Client: The target is the multifunctional methyltransferase subunit TRM112-like protein from Pelagomonadales.

Target sequence: MRLLTLNTLKCTRKDVTDGRLRLVATKVEVRQNSEFDAEFLEHVLPTLEWPSLVASASTVGVTLPPALDDALRGDEAFLRALQHVLFDVHVIEGQLVCEESGQTFPIEEGRPNMMLDEGLL

Starting nanobody, numbered sequentially along the chain: QVKLEESGGGLVQAGGSLRLSCAASGSYFKLSETGWFRQAPGKEREFVADILPNDRFTYYADSVKGRFTIYRDNYKNTVYLQMNSLKPEDTAVYYCNAWHDQPQGTYWGQGTQVTVSS

Structure prediction before any mutation:
């Protein structure tokens, strides 16, 4: 699963307030994309969970700015790094950890399992 | 309830073509990340190809590059795998997997058999 898709996920427990998840990747694959699309990235940028993405990017050796600045929207070096993190980085094995509850969701075969035990829904 | 329906598998001679389809029932997949995987007997399931909703971000396993094309029809809410120049080593059960955000989860189809005879 691409980091873009993982960045959209929330904890599925009903007893959490915001459901922020932390990524713990144990197997990652870089699947390089040959095309660059700055316009698409600019449209995606406002929808991202930025602090979580910065943390995930650092685990794969990419430094993103800790806060977004409007000047970054025209910065090609930034947009190329952002595209690489979002679309080329796939988490194959690992887990997502709810920051609030400690609930874990395994990632196996590149796919997160967001299902809960029946008593936690 | 989200269900994925795979179709288009079958028996084909080497060098032939097939088109696999993955359609969602009971749900909407407009923005889902969708992929094809395959499993030959006695082997682990392997990645084949994937696509994002925008059709521009596709990726292929090295073993299928230039022979297979993944694409989507958002009107039909369907993802396709066009398989050309098929080889006996492409013989497997082919699975689609799609992400859905409401409810959040990944969904597997039941698989469709592809058999390539020499």

Consultant: Every structure and outcome here is a computed prediction, not a measurement.

Client: Rate the binder mutation F57L as positive, negative or null for affinity.

Consultant: Null, most likely. In the binder's CDR2, F57 rests against target D37, F40, Q83 and F87. Leucine trades D37 for E35 and keeps the rest, suggesting that a hydrophobic side chain can serve here without a ring. The starting design remains the running best.

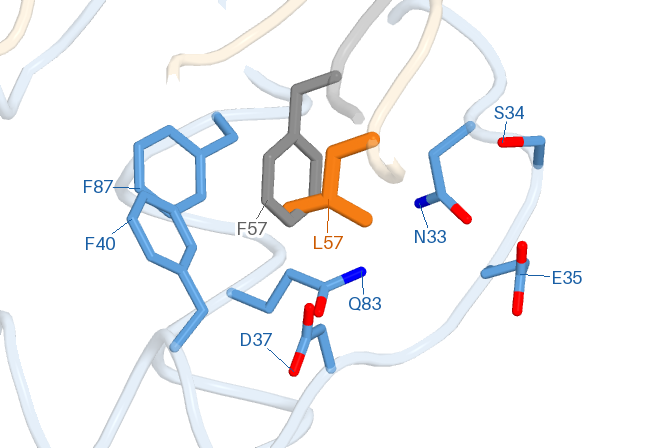
F57L beside target E35, D37, F40, Q83 and F87, with the old side chain gray, the new one orange and target residues blue. In every panel, a dashed line is a polar contact in that particular model; the text goes by what most predictions agree on, which may be fewer bonds.

Client: What would you expect from G35R?

Consultant: Expect far weaker binding. G35, in the binder's CDR1, has no side chain and no steady target contact. With arginine, no reliable complex is predicted. A long, positive side chain may be hard to fit near target M1 and the positive R111.

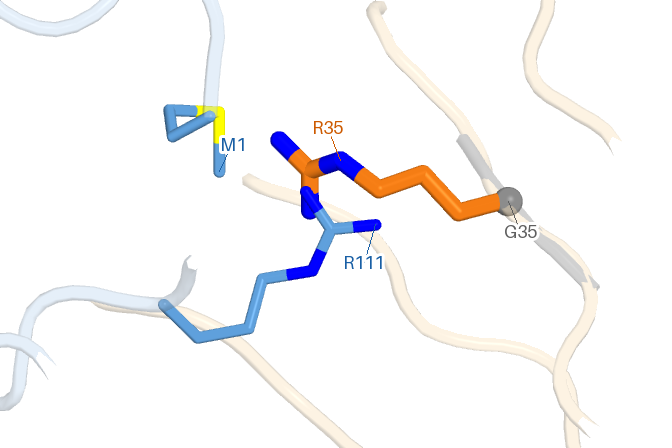
G35R laid onto the earlier design's pose, with target M1 and R111.

Client: True or false: G35H makes the nanobody a weaker binder.

Consultant: True, it is predicted to be weaker. Histidine only grazes target M1. Target R111 loses its salt bridge with binder E33 and its hydrogen bond with N97, and now lies against binder W108 and near the like-charged R45. Added bulk at 35 probably disturbs this arginine's placement.

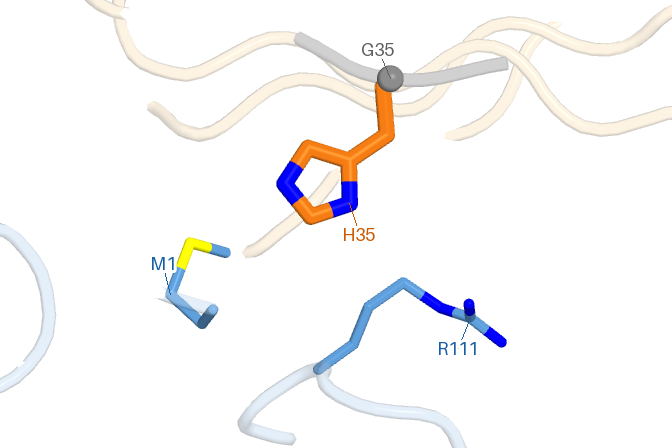
G35H with target M1 and R111.

Client: Does combining L52N and Y59R reduce affinity?

Consultant: Yes, the predicted drop is large, and no dependable pose emerges. In the binder's CDR2, L52 leans on target R2 and F87, and Y59 on target R31. Asparagine takes away hydrophobic surface, while arginine brings positive charge toward other arginines. Either could be responsible.

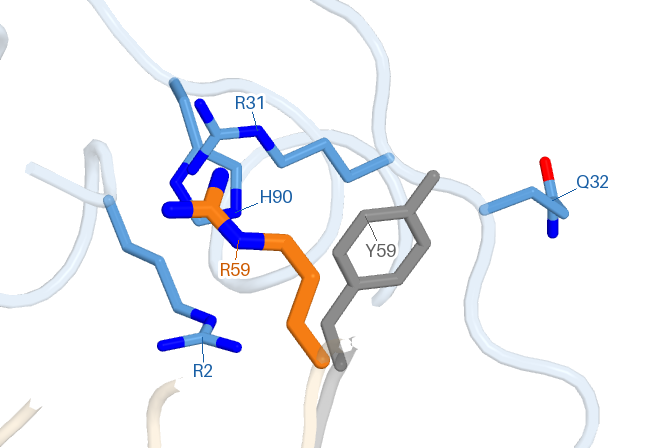
Y59R laid onto the earlier design's pose, with target R2, R31 and H90.

Client: I need a binder at least as good as the running best. Does L52I clear that bar?

Consultant: Yes, it roughly matches it in the prediction. Isoleucine keeps leucine's contacts with target R2 and F87, as suits a side chain of similar size and hydrophobicity. Binder Q104 also reaches target K10, with no clear benefit, so the mutation is not carried forward.

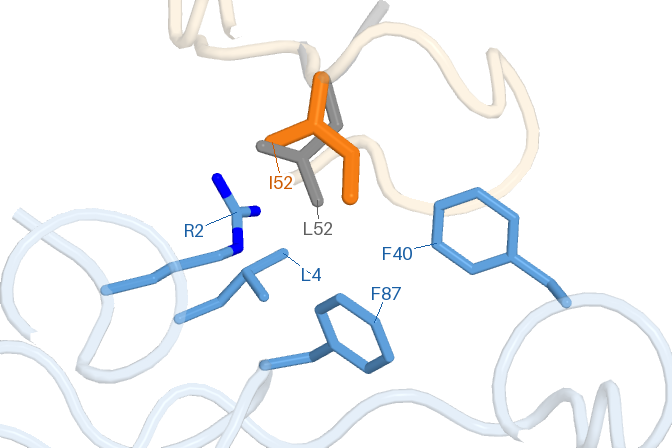
L52I among target R2, L4, F40 and F87.

Client: Can you tell me whether F57P with N97D damages the interface?

Consultant: Yes, binding likely suffers. Proline touches target S34 and F87 but gives up D37, F40 and Q83, and binder R56 loses its salt bridge to D37. In CDR3, N97 hydrogen-bonds to target R111. Aspartate makes a salt bridge there instead, while binder E33 loses its own to R111. The two mutations' effects cannot be separated.

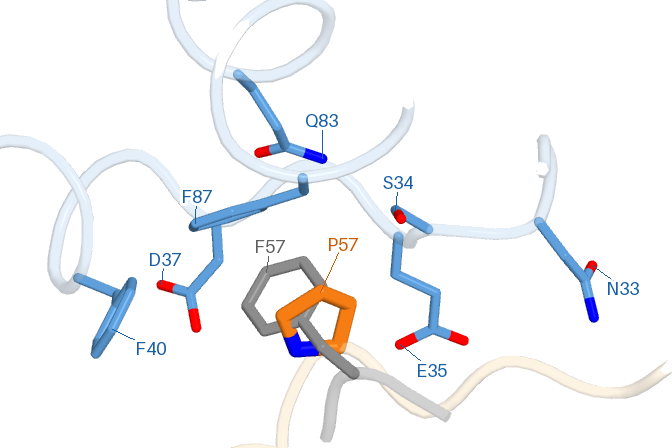
F57P with target S34, D37, F40, Q83 and F87.

Client: How would you rate N97Q: positive, negative or null?

Consultant: Negative, most likely. Glutamine still lies against target R111, but asparagine's hydrogen bond disappears, as does the salt bridge from binder E33 to R111. The same amide on a longer side chain apparently fits this spot less well.

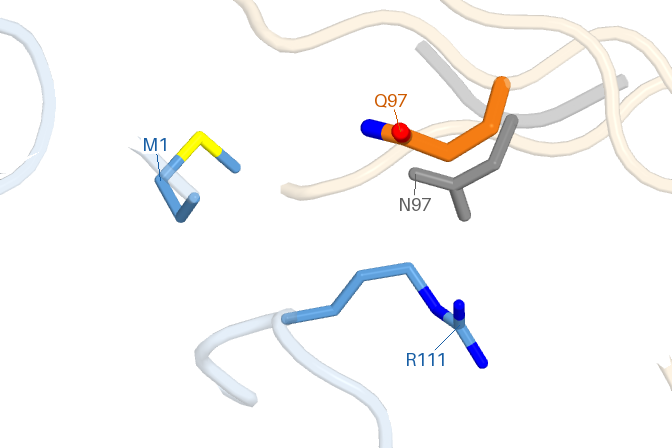
N97Q with target M1 and R111.

Client: What should I expect if F57W is applied?

Consultant: Weaker binding, probably. Tryptophan touches the same target residues as phenylalanine: D37, F40, Q83 and F87. The contacts therefore don't explain the decline, though the larger ring may sit less comfortably.

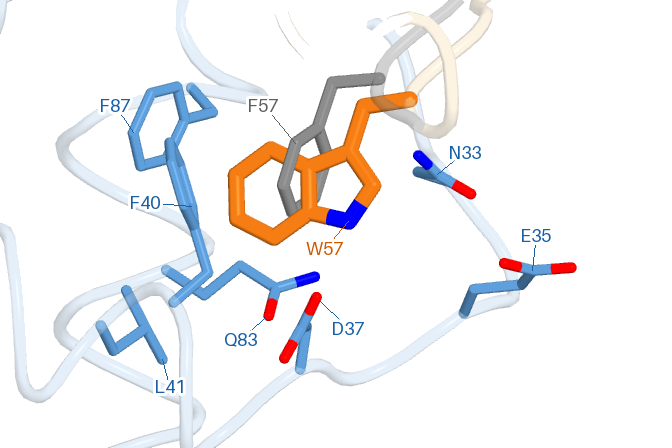
F57W with target D37, F40, Q83 and F87.

Client: True or false: N97E weakens binding.

Consultant: True, according to the prediction. Glutamate replaces asparagine's hydrogen bond to target R111 with a salt bridge. However, binder E33 loses its bridge to R111, and binder R45 loses its bridge to target E109 and ends up near R111's positive charge. The new ion pair seems to come at the expense of existing ones.

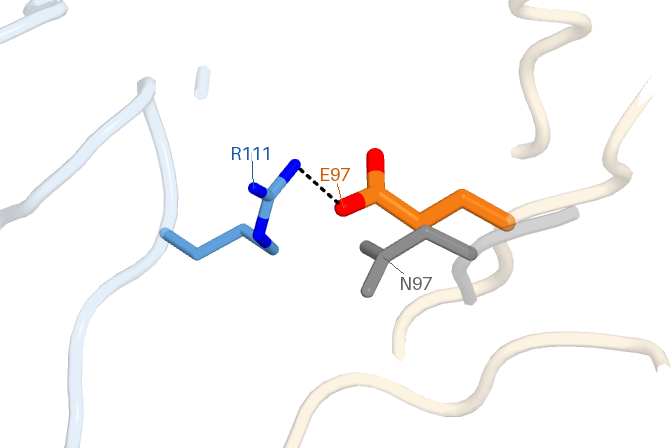
N97E with target R111.

Client: Does R56I reduce affinity for the target?

Consultant: No, predicted affinity stays about the same. In the binder's CDR2, R56 forms salt bridges with target E35 and D37, whereas isoleucine merely rests against E35. Those bridges may add little, as is common when water competes for charges. Binder E33 also loses its bridge to target R111, so that loss alone need not be costly. The running best keeps R56.

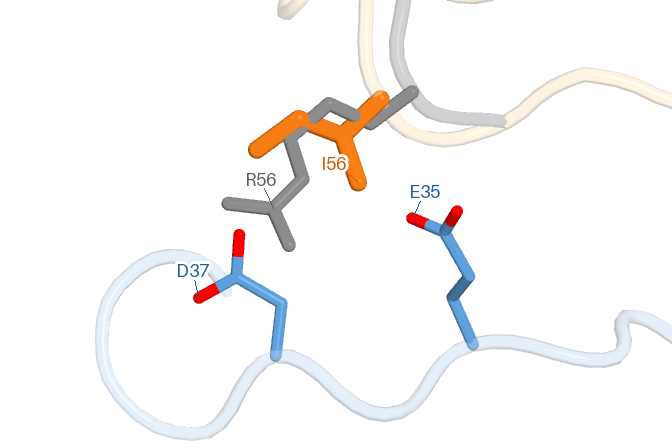
R56I with target E35 and D37.

Client: Is a candidate with F57K and T106V at least as good as the running best?

Consultant: No, it is predicted to fall far short, with no trustworthy pose. Lysine puts a charge where binder F57 meets target F40 and F87. Valine removes the hydroxyl from T106, a CDR3 residue lying against target R111. A charge on the aromatic patch is a plausible cause, but neither mutation is isolated.

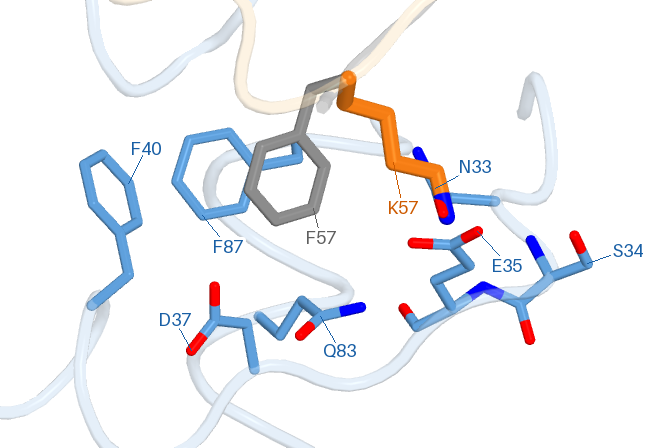
F57K laid onto the earlier design's pose, with target D37, F40, Q83 and F87.

Client: Would D50E together with Y59E harm the interface?

Consultant: Yes, binding is expected to suffer. In the binder's CDR2, E50 keeps aspartate's salt bridge with target R2 and adds one to R111. E59 gives up tyrosine's packing on target R31 for a bridge to R2 and a hydrogen bond to H90, while binder F57 leaves target Q83. Crowding acids around R2, or losing the ring, may outweigh the new polar contacts.

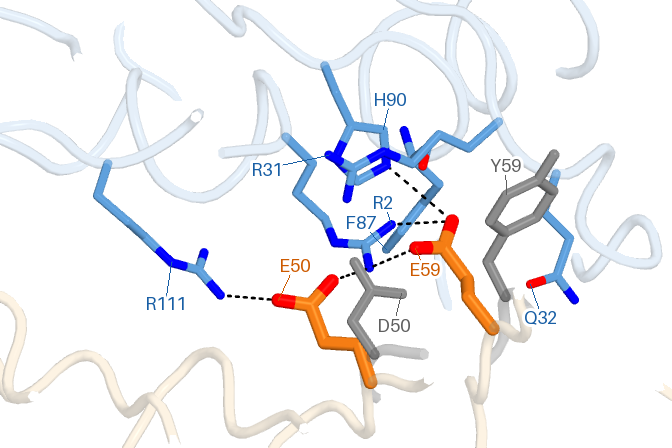
D50E and Y59E with target R2, R31, H90 and R111.

Client: Rate F57Q plus Y59E as positive, negative or null.

Consultant: Most likely negative. Binder Q57 hydrogen-bonds to the backbone of target E35 and still touches F87, but loses D37, F40 and Q83. Binder E59 again pairs with target R2 and H90, this time staying against R31. Polar bonds appear to be poor substitutes for these rings, though either mutation could account for the decline.

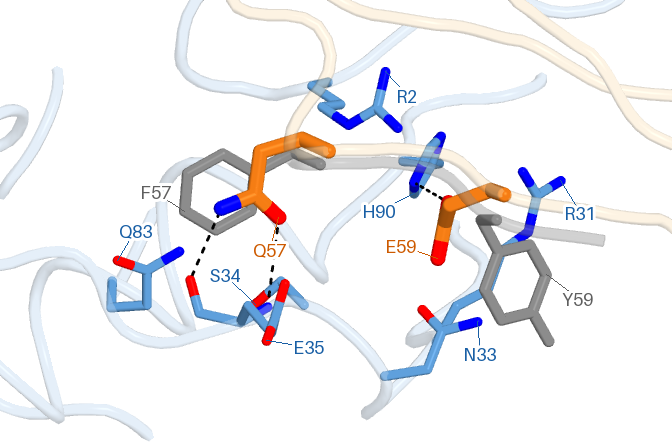
F57Q and Y59E with target R2, R31, E35, Q83 and H90.

Client: What would you expect from D50T combined with F57L?

Consultant: Expect much weaker binding, as the complex is no longer predicted with confidence. F57L alone changes little, which points to D50T, at least in this combination. Threonine cannot make binder D50's salt bridge with target R2, so that ion pair is probably an anchor.

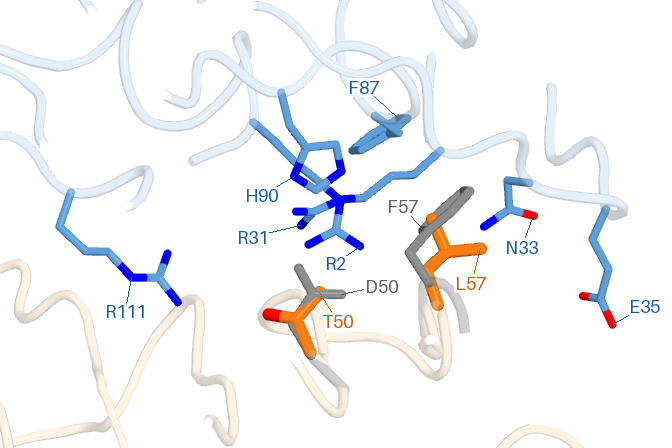
D50T and F57L laid onto the earlier design's pose, with target R2, E35 and F87.

Client: True or false: L52R makes this a weaker binder.

Consultant: True, it is predicted to be far weaker, and its pose is uncertain. Binder L52 sits against target R2 and F87, so arginine would put a long, positive side chain beside another. Since isoleucine is tolerated, the site seems to prefer something compact and nonpolar.

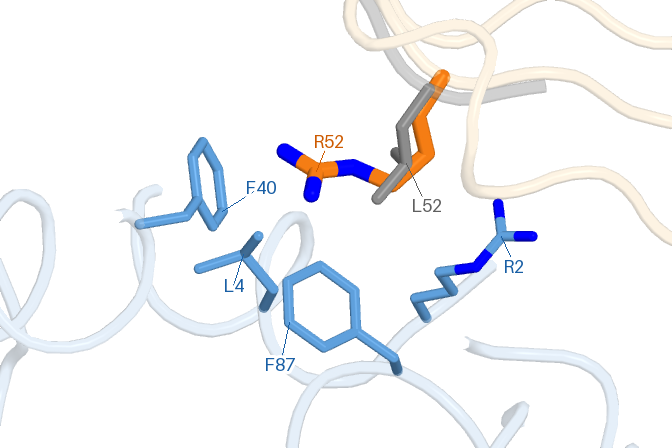
L52R with target R2, L4, F40 and F87.

Client: Does N97W lower affinity?

Consultant: Yes, the prediction has it falling. Tryptophan lies against target R111 and reaches M1, but asparagine's hydrogen bond and binder E33's bridge to R111 both vanish. As with glutamine and glutamate, a larger side chain at 97 seems to unsettle the arrangement around R111.

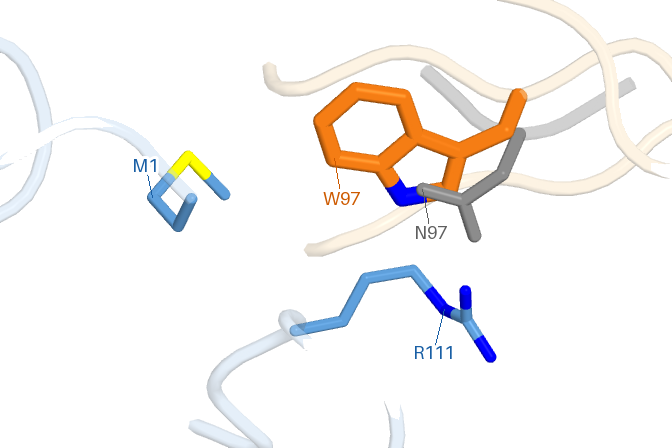
N97W with target M1 and R111.

Client: Does a candidate with P53F and F57Y at least equal the running best?

Consultant: Yes, and it is predicted to surpass it. In the binder's CDR2, P53 has no steady target contact, whereas phenylalanine reaches target L4 and F40. Y57 keeps F40 and F87 but lets go of D37 and Q83. Elsewhere, binder Q104 gains target K10 and T106 gains M1, while binder N54 loses F40 and W99 loses P112.

Fuller coverage of the hydrophobic patch is a plausible explanation, although neither mutation appears alone. Both are carried forward in the new running best.

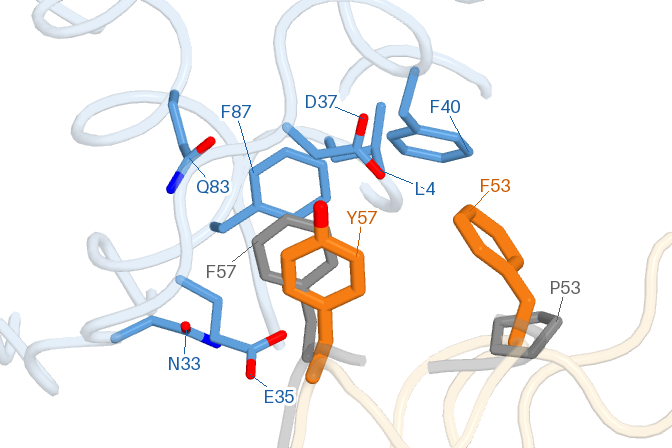
P53F and F57Y with target L4, D37, F40, Q83 and F87.

Client: Can you tell me whether adding G35T and Q104V damages the interface?

Consultant: Yes, binding likely weakens. In the running best, binder G35 just brushes target R111, and threonine makes no steady contact. In CDR3, Q104 lies against target L9 and K10 and hydrogen-bonds to the K10 backbone. Valine cannot make that bond and touches M114 instead. The cause could be those losses, the bulk at 35, or both.

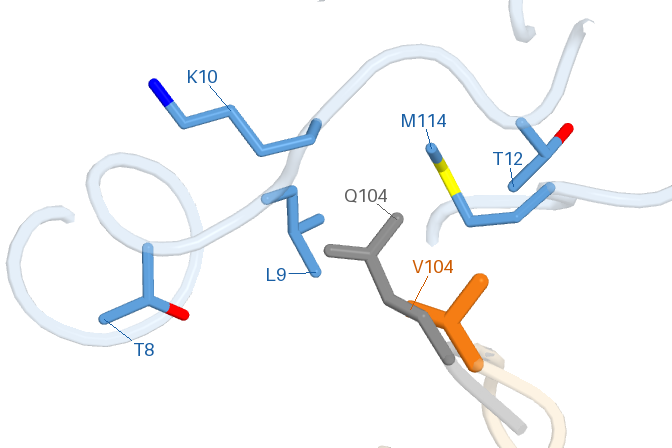
Q104V with target L9, K10 and M114.

Client: Is W99L positive, negative or null for affinity?

Consultant: Positive, most likely. In the binder's CDR3, W99 touches target M1, T5 and L9, and leucine keeps M1 and L9. Binder W108 gains target E109, while N97 loses its hydrogen bond to R111, Q104 its packing on K10, and T106 its contact with M1. These contacts don't readily explain the gain, though a smaller hydrophobic side chain may let the loop settle better. This candidate becomes the running best.

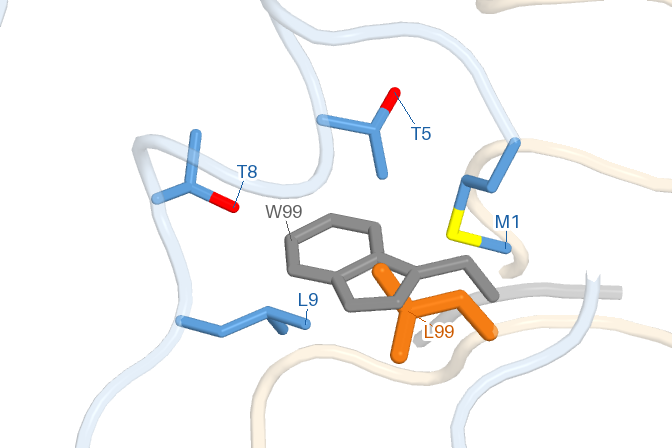
W99L with target M1, T5 and L9.

Client: Which design is best overall?

Consultant: The one carrying P53F, F57Y and W99L. It is predicted to bind far better than the starting design, with a confidently modelled interface.

Its sequence is: QVKLEESGGGLVQAGGSLRLSCAASGSYFKLSETGWFRQAPGKEREFVADILFNDRYTYYADSVKGRFTIYRDNYKNTVYLQMNSLKPEDTAVYYCNALHDQPQGTYWGQGTQVTVSS

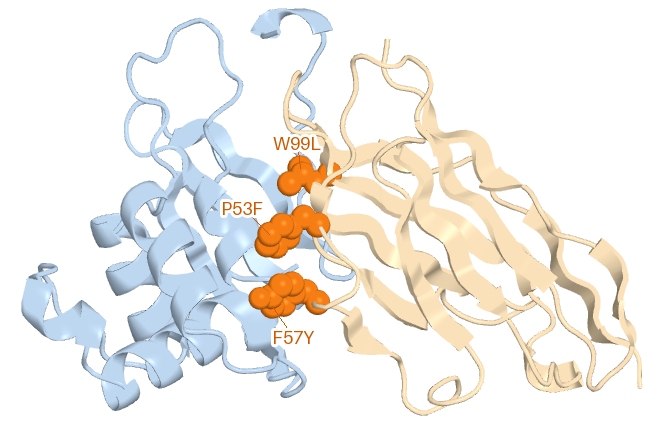
The whole final complex, with the target pale blue, the binder pale orange and the side chains that differ from the start as orange spheres.

Client: What does this target want from a binder?

Consultant: The predictions favor hydrophobic cover for target L4, F40 and F87, supplied by leucine or isoleucine at binder position 52 and the pairing of F53 with Y57. Around target R2, they favor keeping binder D50 and E33, which both form salt bridges to it, with Y59 against the nearby target R31.

In CDR3, they favor leucine over tryptophan at 99, against target M1 and L9, and asparagine at 97, beside target R111. Binder Q104, which bonds to the backbone of target K10, looks worth keeping, as does the glycine at 35. Binder R56's salt bridges seem dispensable.

The predictions argue against bulk at binder positions 35 and 97, arginine at 52, tryptophan at 57 and losing the acid at 50. Extra acids aimed at the target's arginines bring no predicted gain in these candidates, even when they form new salt bridges.